Student: The target is a Colicin D immunity protein domain-containing protein from Pseudomonadota: MSSIEWLEPYILLVTQFVVGEVTAGQFEASYMDMFKNESREIPDDIYDVLNDLFSDVDAYCGDPDLRGDEDLDELTLLSRAKEALRKLT

The starting binder is a nanobody: QVQLQESGGGLVQPGGSLRLSCAASGFTVSDYLMSWVRQAPGEGREWVSSIFPRGGLIYYADSVKGRFTIARDNVKNTLYLLMDSLKSDDTAVYYCARLDLDDPNSPFSWGQGTQVTVSS

Backbone model:
């Protein structure tokens, strides 16, 4: 089985966010659902990238009134998504 | 200075074909995430296709998969979009876009666009 086949949905979703096809809120919901339901064996180096991004998505808060010191705003989440794409491609 | 110049748009009938070009200067296209993005009148921008740096992984939006082909020519430093089987829904201004994945804070760079009109 090609490693690209199971990784492709993640690369596509993150690309859609980076290029503005999906909003930060849509990206958050879709990414959390995809990663939480991931049951395949993923190589450790790739898993670490996906898990780091999951932590960033989990820390994202779109409401500035509710956002704490450890939460991410949209611009920071976008920067983290670009870093993930760089590492996965 | 970074510049992106799109060309090749025009008026075609449904089922027709076009080749769009994006001549790049001030940077090397193979070092960047290069994309085609389109915008129909009164709508938001819609991502069409991307080609990734170095290895050149390619992704397409579902709406164009099988009909459009993205390519780059590293010698001419030019990005292409080969469009076949055009439909009225493909009518839009098509933009070439560059993103530096090695600088997470950098914004997209955009060209001025080229108009594609598919009309019966």
């Amino acid at each position: 089985m090609s490693s690209i086949e199971w990784l492709e949905p993640y690369i596509l979703l993150v690309t859609q966010f980076v290029v503005g096809e999906v909003t930060a809120g849509q990206f958050e919901a879709s990414y959390m659902d995809m990663f939480k339901n991931e049951s395949r064996e993923i190589p450790d180096d790739i898993y670490d990238v996906l898990n780091d991004l999951f932590s960033d998505v989990d820390a994202y808060c779109g409401d500035p009134d509710l956002r704490g010191d450890e939460d991410l705003d949209e611009l920071t989440l976008l920067s983290r998504a670009k870093e993930a794409l760089r590492k996965l491609t | 200075q970074v510049q992106l110049q799109e060309s090749g748009g025009g008026l075609v009938q449904p089922g027709g074909s076009l080749r769009l070009s994006c001549a790049a200067s001030g940077f090397t296209v193979s070092d960047y995430l290069m994309s085609w993005v389109r915008q129909a009148p009164g709508e938001g921008r819609e991502w069409v296709s991307s080609i990734f740096p170095r290895g050149g992984l390619i992704y397409y939006a579902d709406s164009v998969k099988g009909r459009f082909t993205i390519a780059r020519d590293n010698v001419k430093n030019t990005l292409y979009l080969l469009m076949d089987s055009l439909k009225s829904d493909d009518t839009a201004v098509y933009y070439c876009a560059r993103l530096d994945l090695d600088d997470p804070n950098s914004p997209f760079s955009w060209g001025q666009g080229t108009q594609v009109t598919v009309s019966s």

Where do they meet?

Tutor: At a mostly helical site. One stretch of the target supplies E8, I11, L12, T15, V18, V19 and E21, and another supplies S79, K82, L85 and T89. The binder engages them through CDR2, CDR3 and framework residue W47. Numbering runs sequentially along each chain, without an antibody scheme. All structures and binding effects here are computed estimates, with no experiment behind them.

Student: L101W in CDR3: keep or toss, binding-wise?

Tutor: Toss; predicted binding worsens. The leucine rests against the target's K82 and L85, whereas the tryptophan mutant cannot be placed reliably on the target. The indole may be too bulky for that space.

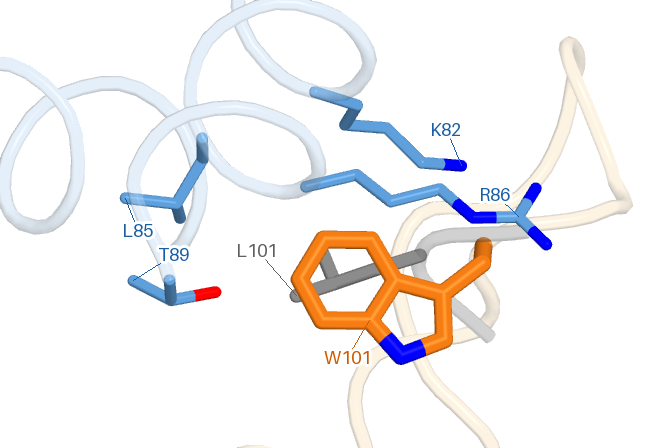
L101W near the target's K82, L85, R86 and T89, with the old side chain gray, the new one orange and target residues blue. Each close-up shows one of several predicted models, with close polar atoms joined by dashes; a bond that most other predictions lack is treated as absent in the text.

Student: What's L99M likely to do to binding?

Tutor: Likely nothing. This CDR3 leucine touches the target's K82, and the longer, flexible methionine reaches V18 as well. The added contact brings no predicted advantage, so the parent sequence retains leucine.

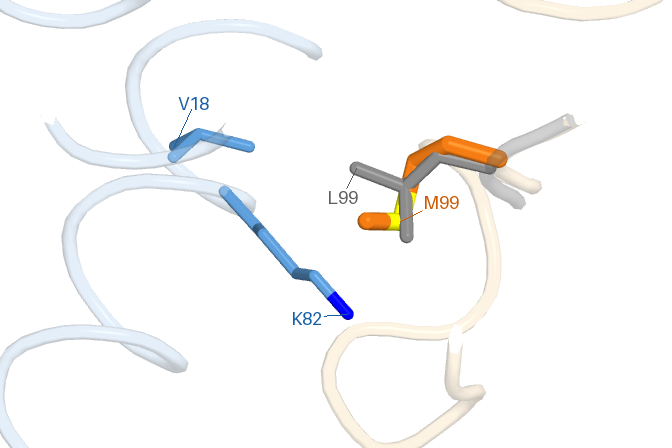
L99M beside the target's V18 and K82.

Student: Does the S106A mutant show enhanced affinity over the parent sequence?

Tutor: No, predicted affinity is comparable, and serine stays. This CDR3 residue hydrogen-bonds to the target's K82 through its backbone. Alanine does the same, which suggests the hydroxyl is dispensable.

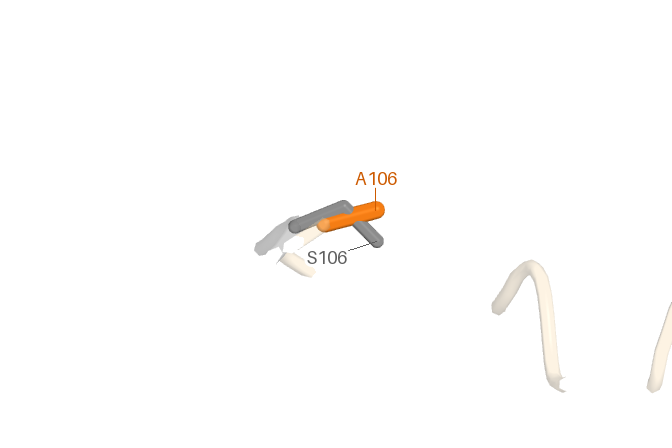
S106A, with no target residue near enough to draw.

Student: Y59R in CDR2: keep or toss?

Tutor: Toss; binding is expected to weaken. Tyrosine lies against the target's E8 and I11. Arginine could in principle pair with that glutamate, but the mutant has no dependable binding pose. The flat aromatic surface probably suits this patch better than a flexible, charged chain.

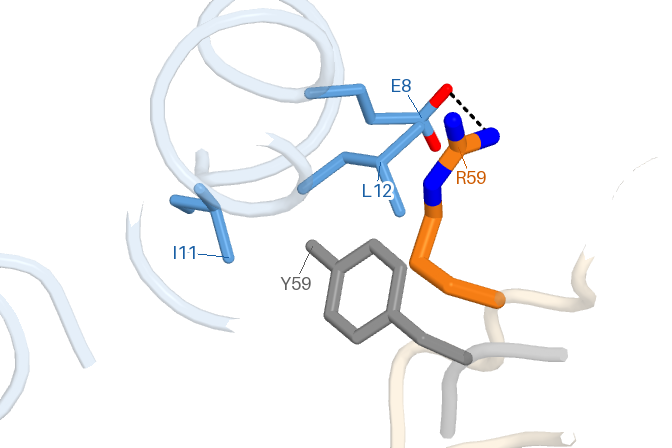
Y59R with the target's E8, I11 and L12.

Student: What's L57N likely to do?

Tutor: Likely nothing to binding, so leucine remains. In CDR2 it leans on the target's T89, which asparagine only grazes. Elsewhere, the binder's Y59 and L99 pick up the target's L12 and V18, and binder K65 forms a salt bridge with target E8. These gains may offset the loss.

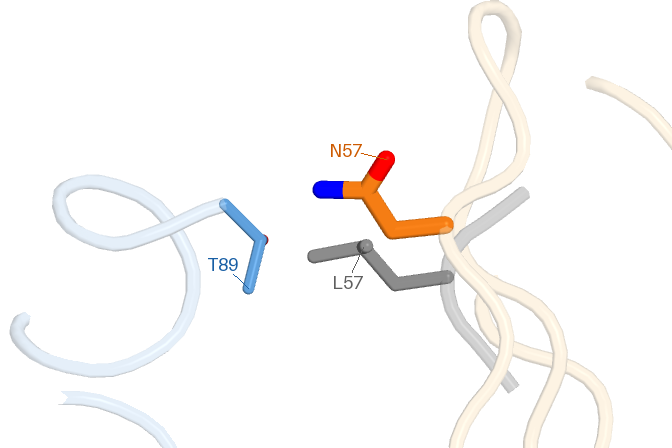
L57N next to the target's T89.

Student: Does L101K enhance affinity over the parent sequence?

Tutor: No, modelled affinity is diminished. Leucine's contacts with the target's K82 and L85 give way to an uncertain placement of the binder. A positive charge near K82 may be unfavorable, and together with the tryptophan result this suggests a preference for a moderately sized nonpolar residue.

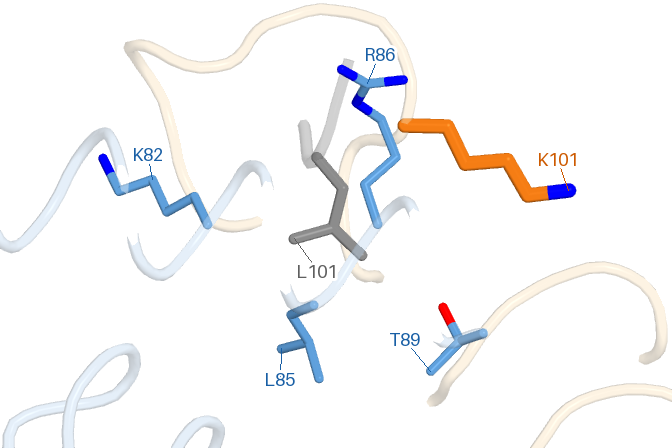
L101K among the target's K82, L85, R86 and T89.

Student: I58A: keep or toss, binding-wise?

Tutor: Toss; computed binding worsens. Isoleucine has no persistent target contact, yet the alanine mutant lacks a trustworthy pose. Contacts don't explain this, though I58 may support the shape of CDR2.

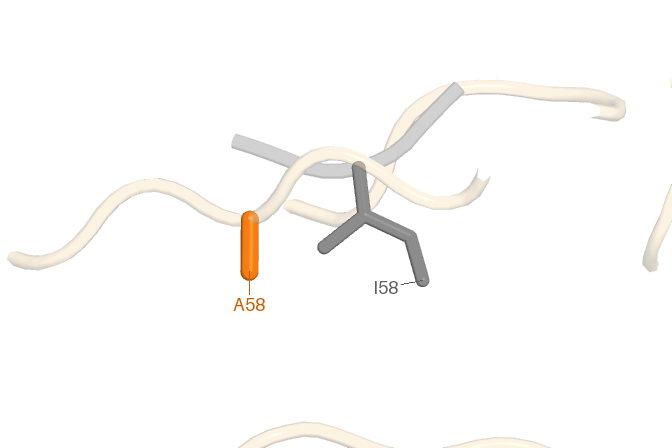
I58A, with no target residue within drawing range.

Student: What's L33F in CDR1 likely to do to binding?

Tutor: Likely enhance it, and it enters the parent sequence. Leucine makes no lasting contact, while phenylalanine reaches the target's V19, perhaps filling a gap. The binder's Y59 also gains target L12, its P104 settles against target K82, and its K65 pairs with target E8.

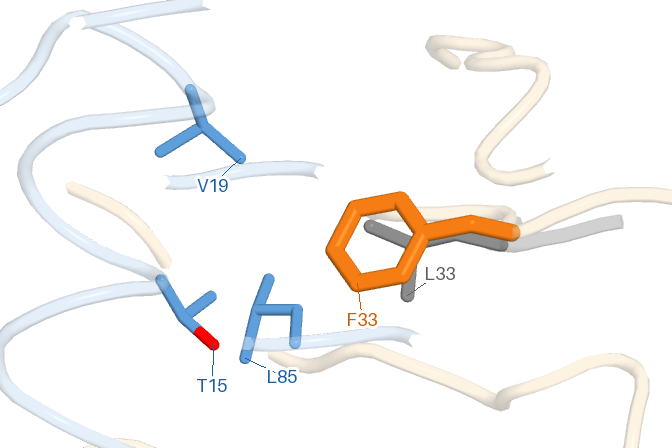
L33F facing the target's T15, V19 and L85.

Student: Does the G55N mutant show enhanced affinity over this new parent sequence?

Tutor: Yes, predicted affinity is enhanced, so it carries forward. The CDR2 glycine has no stable contact, and asparagine merely brushes the target's T89. Binder N105 gains a hydrogen bond to target S79, while the binder's F33, L57 and L101 lose their packing against V19, T89 and K82, respectively. That mixed exchange leaves the benefit unexplained.

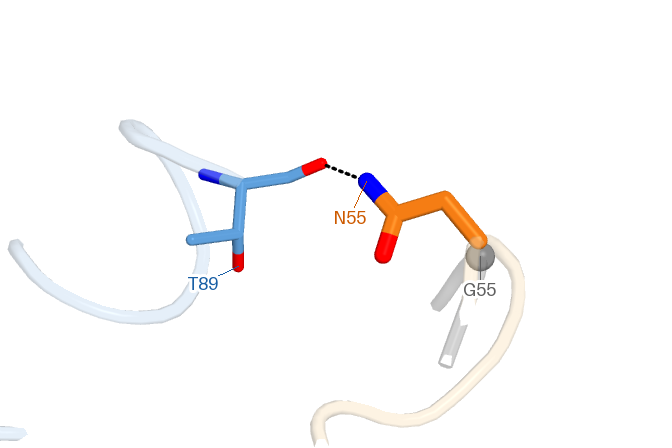
G55N near the target's T89.

Student: F52L: keep or toss?

Tutor: Toss; predicted binding drops. This CDR2 phenylalanine now spans the target's I11, L85 and T89, but leucine holds only T89, with contacts both gained and lost elsewhere. The ring seems useful for bridging the site's two stretches.

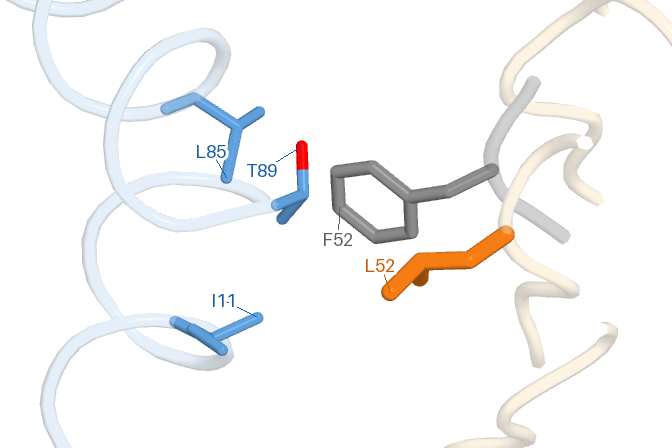
F52L with the target's I11, L85 and T89.

Student: What's F33V likely to do to binding?

Tutor: Likely diminish it, and sharply. In this parent sequence, phenylalanine only skims the target's T15 and L85, and valine has no consistent contact. Binder L101 even regains target K82. Such modest changes don't account for so large a decline.

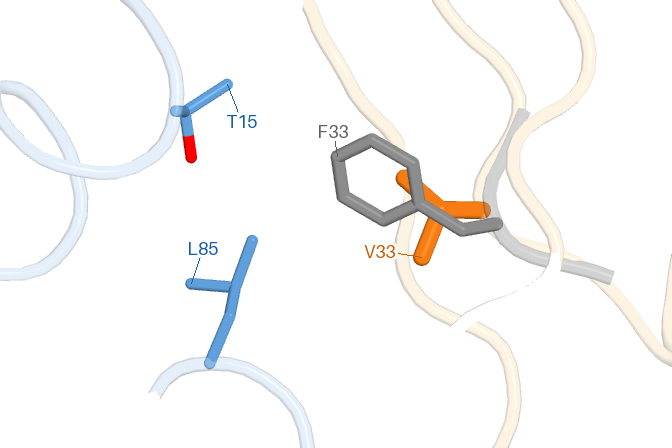
F33V beside the target's T15 and L85.

Student: Does F108Y in CDR3 enhance affinity?

Tutor: No, computed affinity is greatly diminished. Phenylalanine covers the target's V18 and V19, while tyrosine retains only V19. Backbone hydrogen bonds also disappear between binder R45 and target V19, and between binder P104 and target K82. Accommodating the extra hydroxyl may displace the ring and its neighbors.

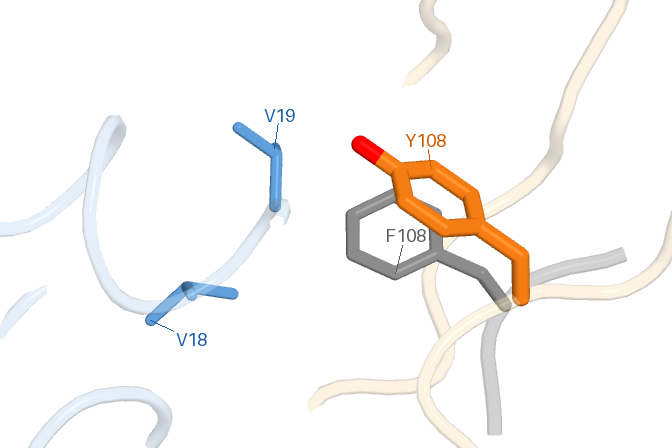
F108Y against the target's V18 and V19.

Student: S50G: keep or toss, binding-wise?

Tutor: Either. Predicted binding is essentially unaffected, and serine stays. Its marginal contact with the target's T15 vanishes with glycine. The binder's F33 closes onto T15 while its V37 leaves target V19, so the serine side chain appears to add little overall.

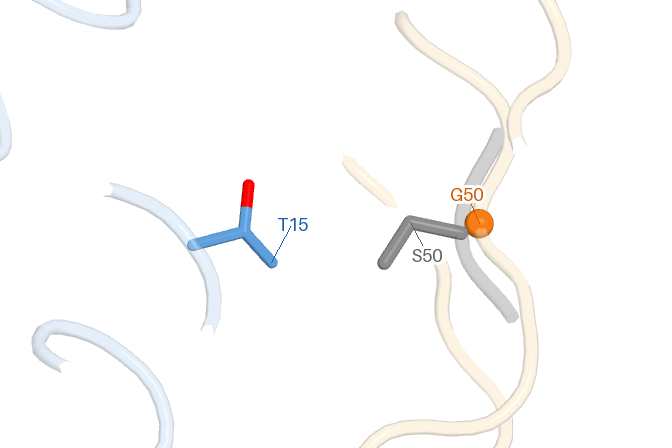
S50G near the target's T15.

Student: What's D102Q likely to do to binding?

Tutor: Likely nothing, so aspartate is retained. Both residues sit at the fringe of the target's R86, and the mutant loses the backbone bond between binder P104 and target K82. Although arginine is nearby, this CDR3 position doesn't seem to need a negative charge.

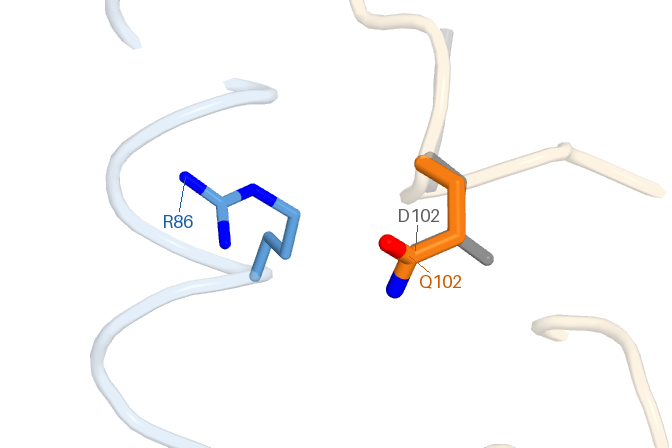
D102Q alongside the target's R86.

Student: Does the F108N mutant show enhanced affinity over the parent sequence?

Tutor: Yes, enhanced in the prediction, and it is adopted. The ring's packing against the target's V18 and V19 is replaced by hydrogen bonds to the V18 backbone and to K82. The binder's F33, R45 and L99 also gain contacts with T15, G20 and V18, respectively, though its P104 loses the backbone bond to K82. A short amide apparently fits polar partners that the longer tyrosine cannot use.

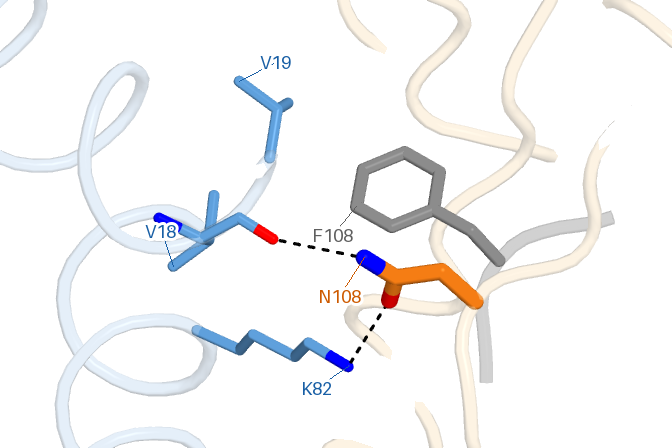
F108N with the target's V18, V19 and K82.

Student: F33I: keep or toss?

Tutor: Toss; modelled binding is far worse. Phenylalanine now lies on the target's T15 and L85, and isoleucine keeps just L85. New contacts from the binder's L99 and W110 to target V19 don't compensate. Like valine, isoleucine branches right beside the backbone, a shape that may fit poorly here.

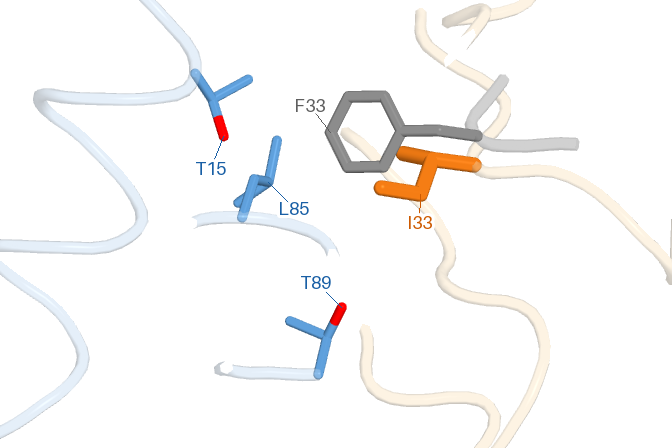
F33I near the target's T15, L85 and T89.

Student: What's L99I likely to do to binding?

Tutor: Likely enhance it, and it joins the parent sequence. Leucine now touches only the target's V18, while isoleucine engages both V18 and K82, and binder W110 gains target V19. Methionine reaches the same pair without benefit in the starting sequence, so isoleucine's more constrained shape or the changed surroundings may matter.

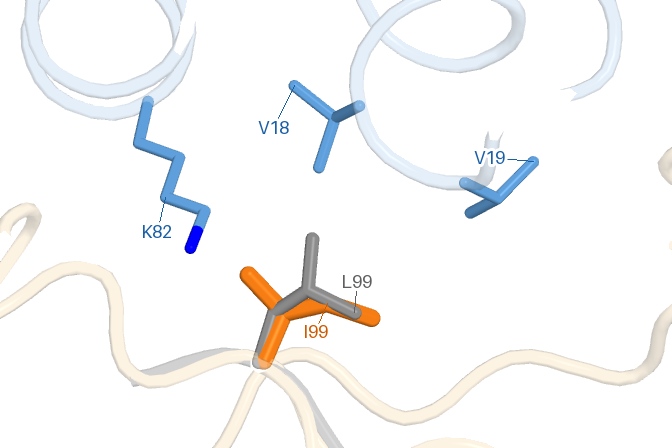
L99I among the target's V18, V19 and K82.

Student: Does D102N enhance affinity over that parent sequence?

Tutor: No, expected affinity is comparable, and aspartate stays. Asparagine makes the same glancing contact with the target's R86. As with glutamine, removing the charge seems to cost little.

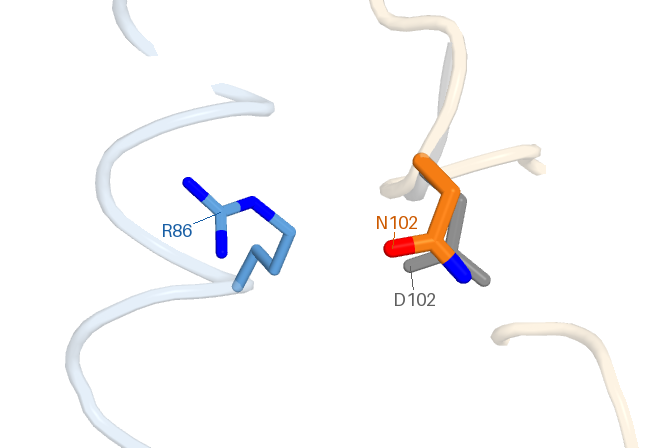
D102N beside the target's R86.

Student: F33S: keep or toss, binding-wise?

Tutor: Either. Predicted binding is about the same, so phenylalanine remains. Serine gives up the ring's contacts with the target's T15 and L85. Meanwhile, binder R54 hydrogen-bonds to the backbone of target R86, which may compensate, although it brings two positive charges close. A large residue is evidently not the only workable choice at 33.

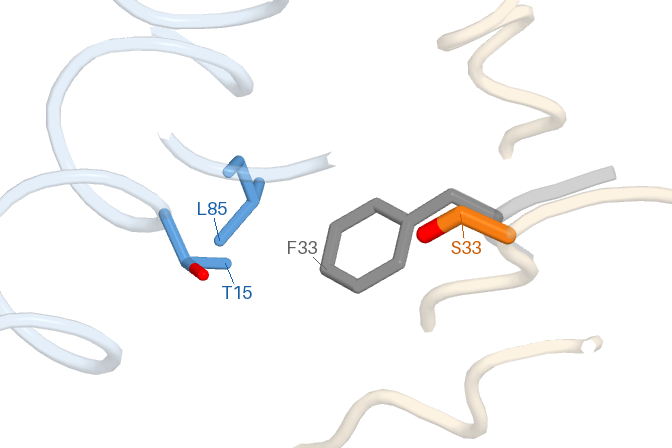
F33S with the target's T15 and L85.

Student: Which design comes out best overall?

Tutor: The one carrying L33F/G55N/L99I/F108N, predicted to bind far better than the start, with a confidently modelled interface: QVQLQESGGGLVQPGGSLRLSCAASGFTVSDYFMSWVRQAPGEGREWVSSIFPRNGLIYYADSVKGRFTIARDNVKNTLYLLMDSLKSDDTAVYYCARIDLDDPNSPNSWGQGTQVTVSS

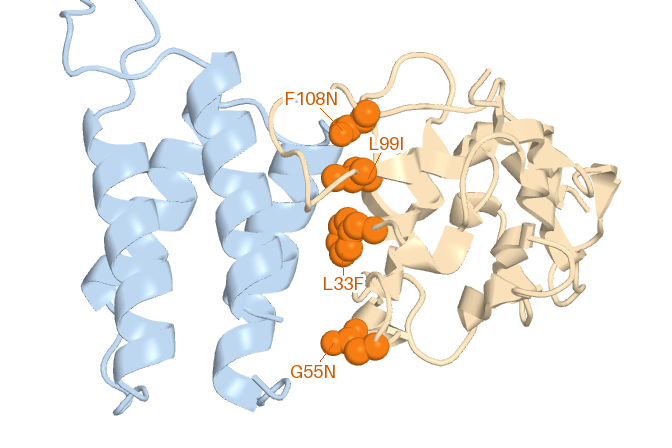
The whole final complex, with the target pale blue, the binder pale orange and the side chains at substitutions L33F/G55N/L99I/F108N as orange spheres.

Student: So what does this target want from a binder?

Tutor: The predictions favor aromatic cover over its helices. The binder's F52 bridges the target's I11, L85 and T89, its Y59 lies on E8, I11 and L12, and its F33 meets T15 and L85. The framework contributes too, although no substitution tests it: W47 covers the target's L12, T15, Q16 and V19, while binder V37, R45 and W110 gather around V19 and binder K65 pairs with E8.

In CDR3, they favor medium aliphatic side chains, isoleucine at 99 and leucine at 101, against the target's K82 and its neighbors, plus a small amide at 108 to bond with K82 and the V18 backbone. Asparagine is also favored at binder position 55, for unclear reasons, while 50, 57, 102 and 106 tolerate the substitutions tried.

They argue most strongly against valine or isoleucine at 33 and tyrosine at 108. They also disfavor tryptophan or lysine at 101, arginine at 59, leucine at 52, and trimming I58 to alanine, even though that residue makes no sustained contact with the target.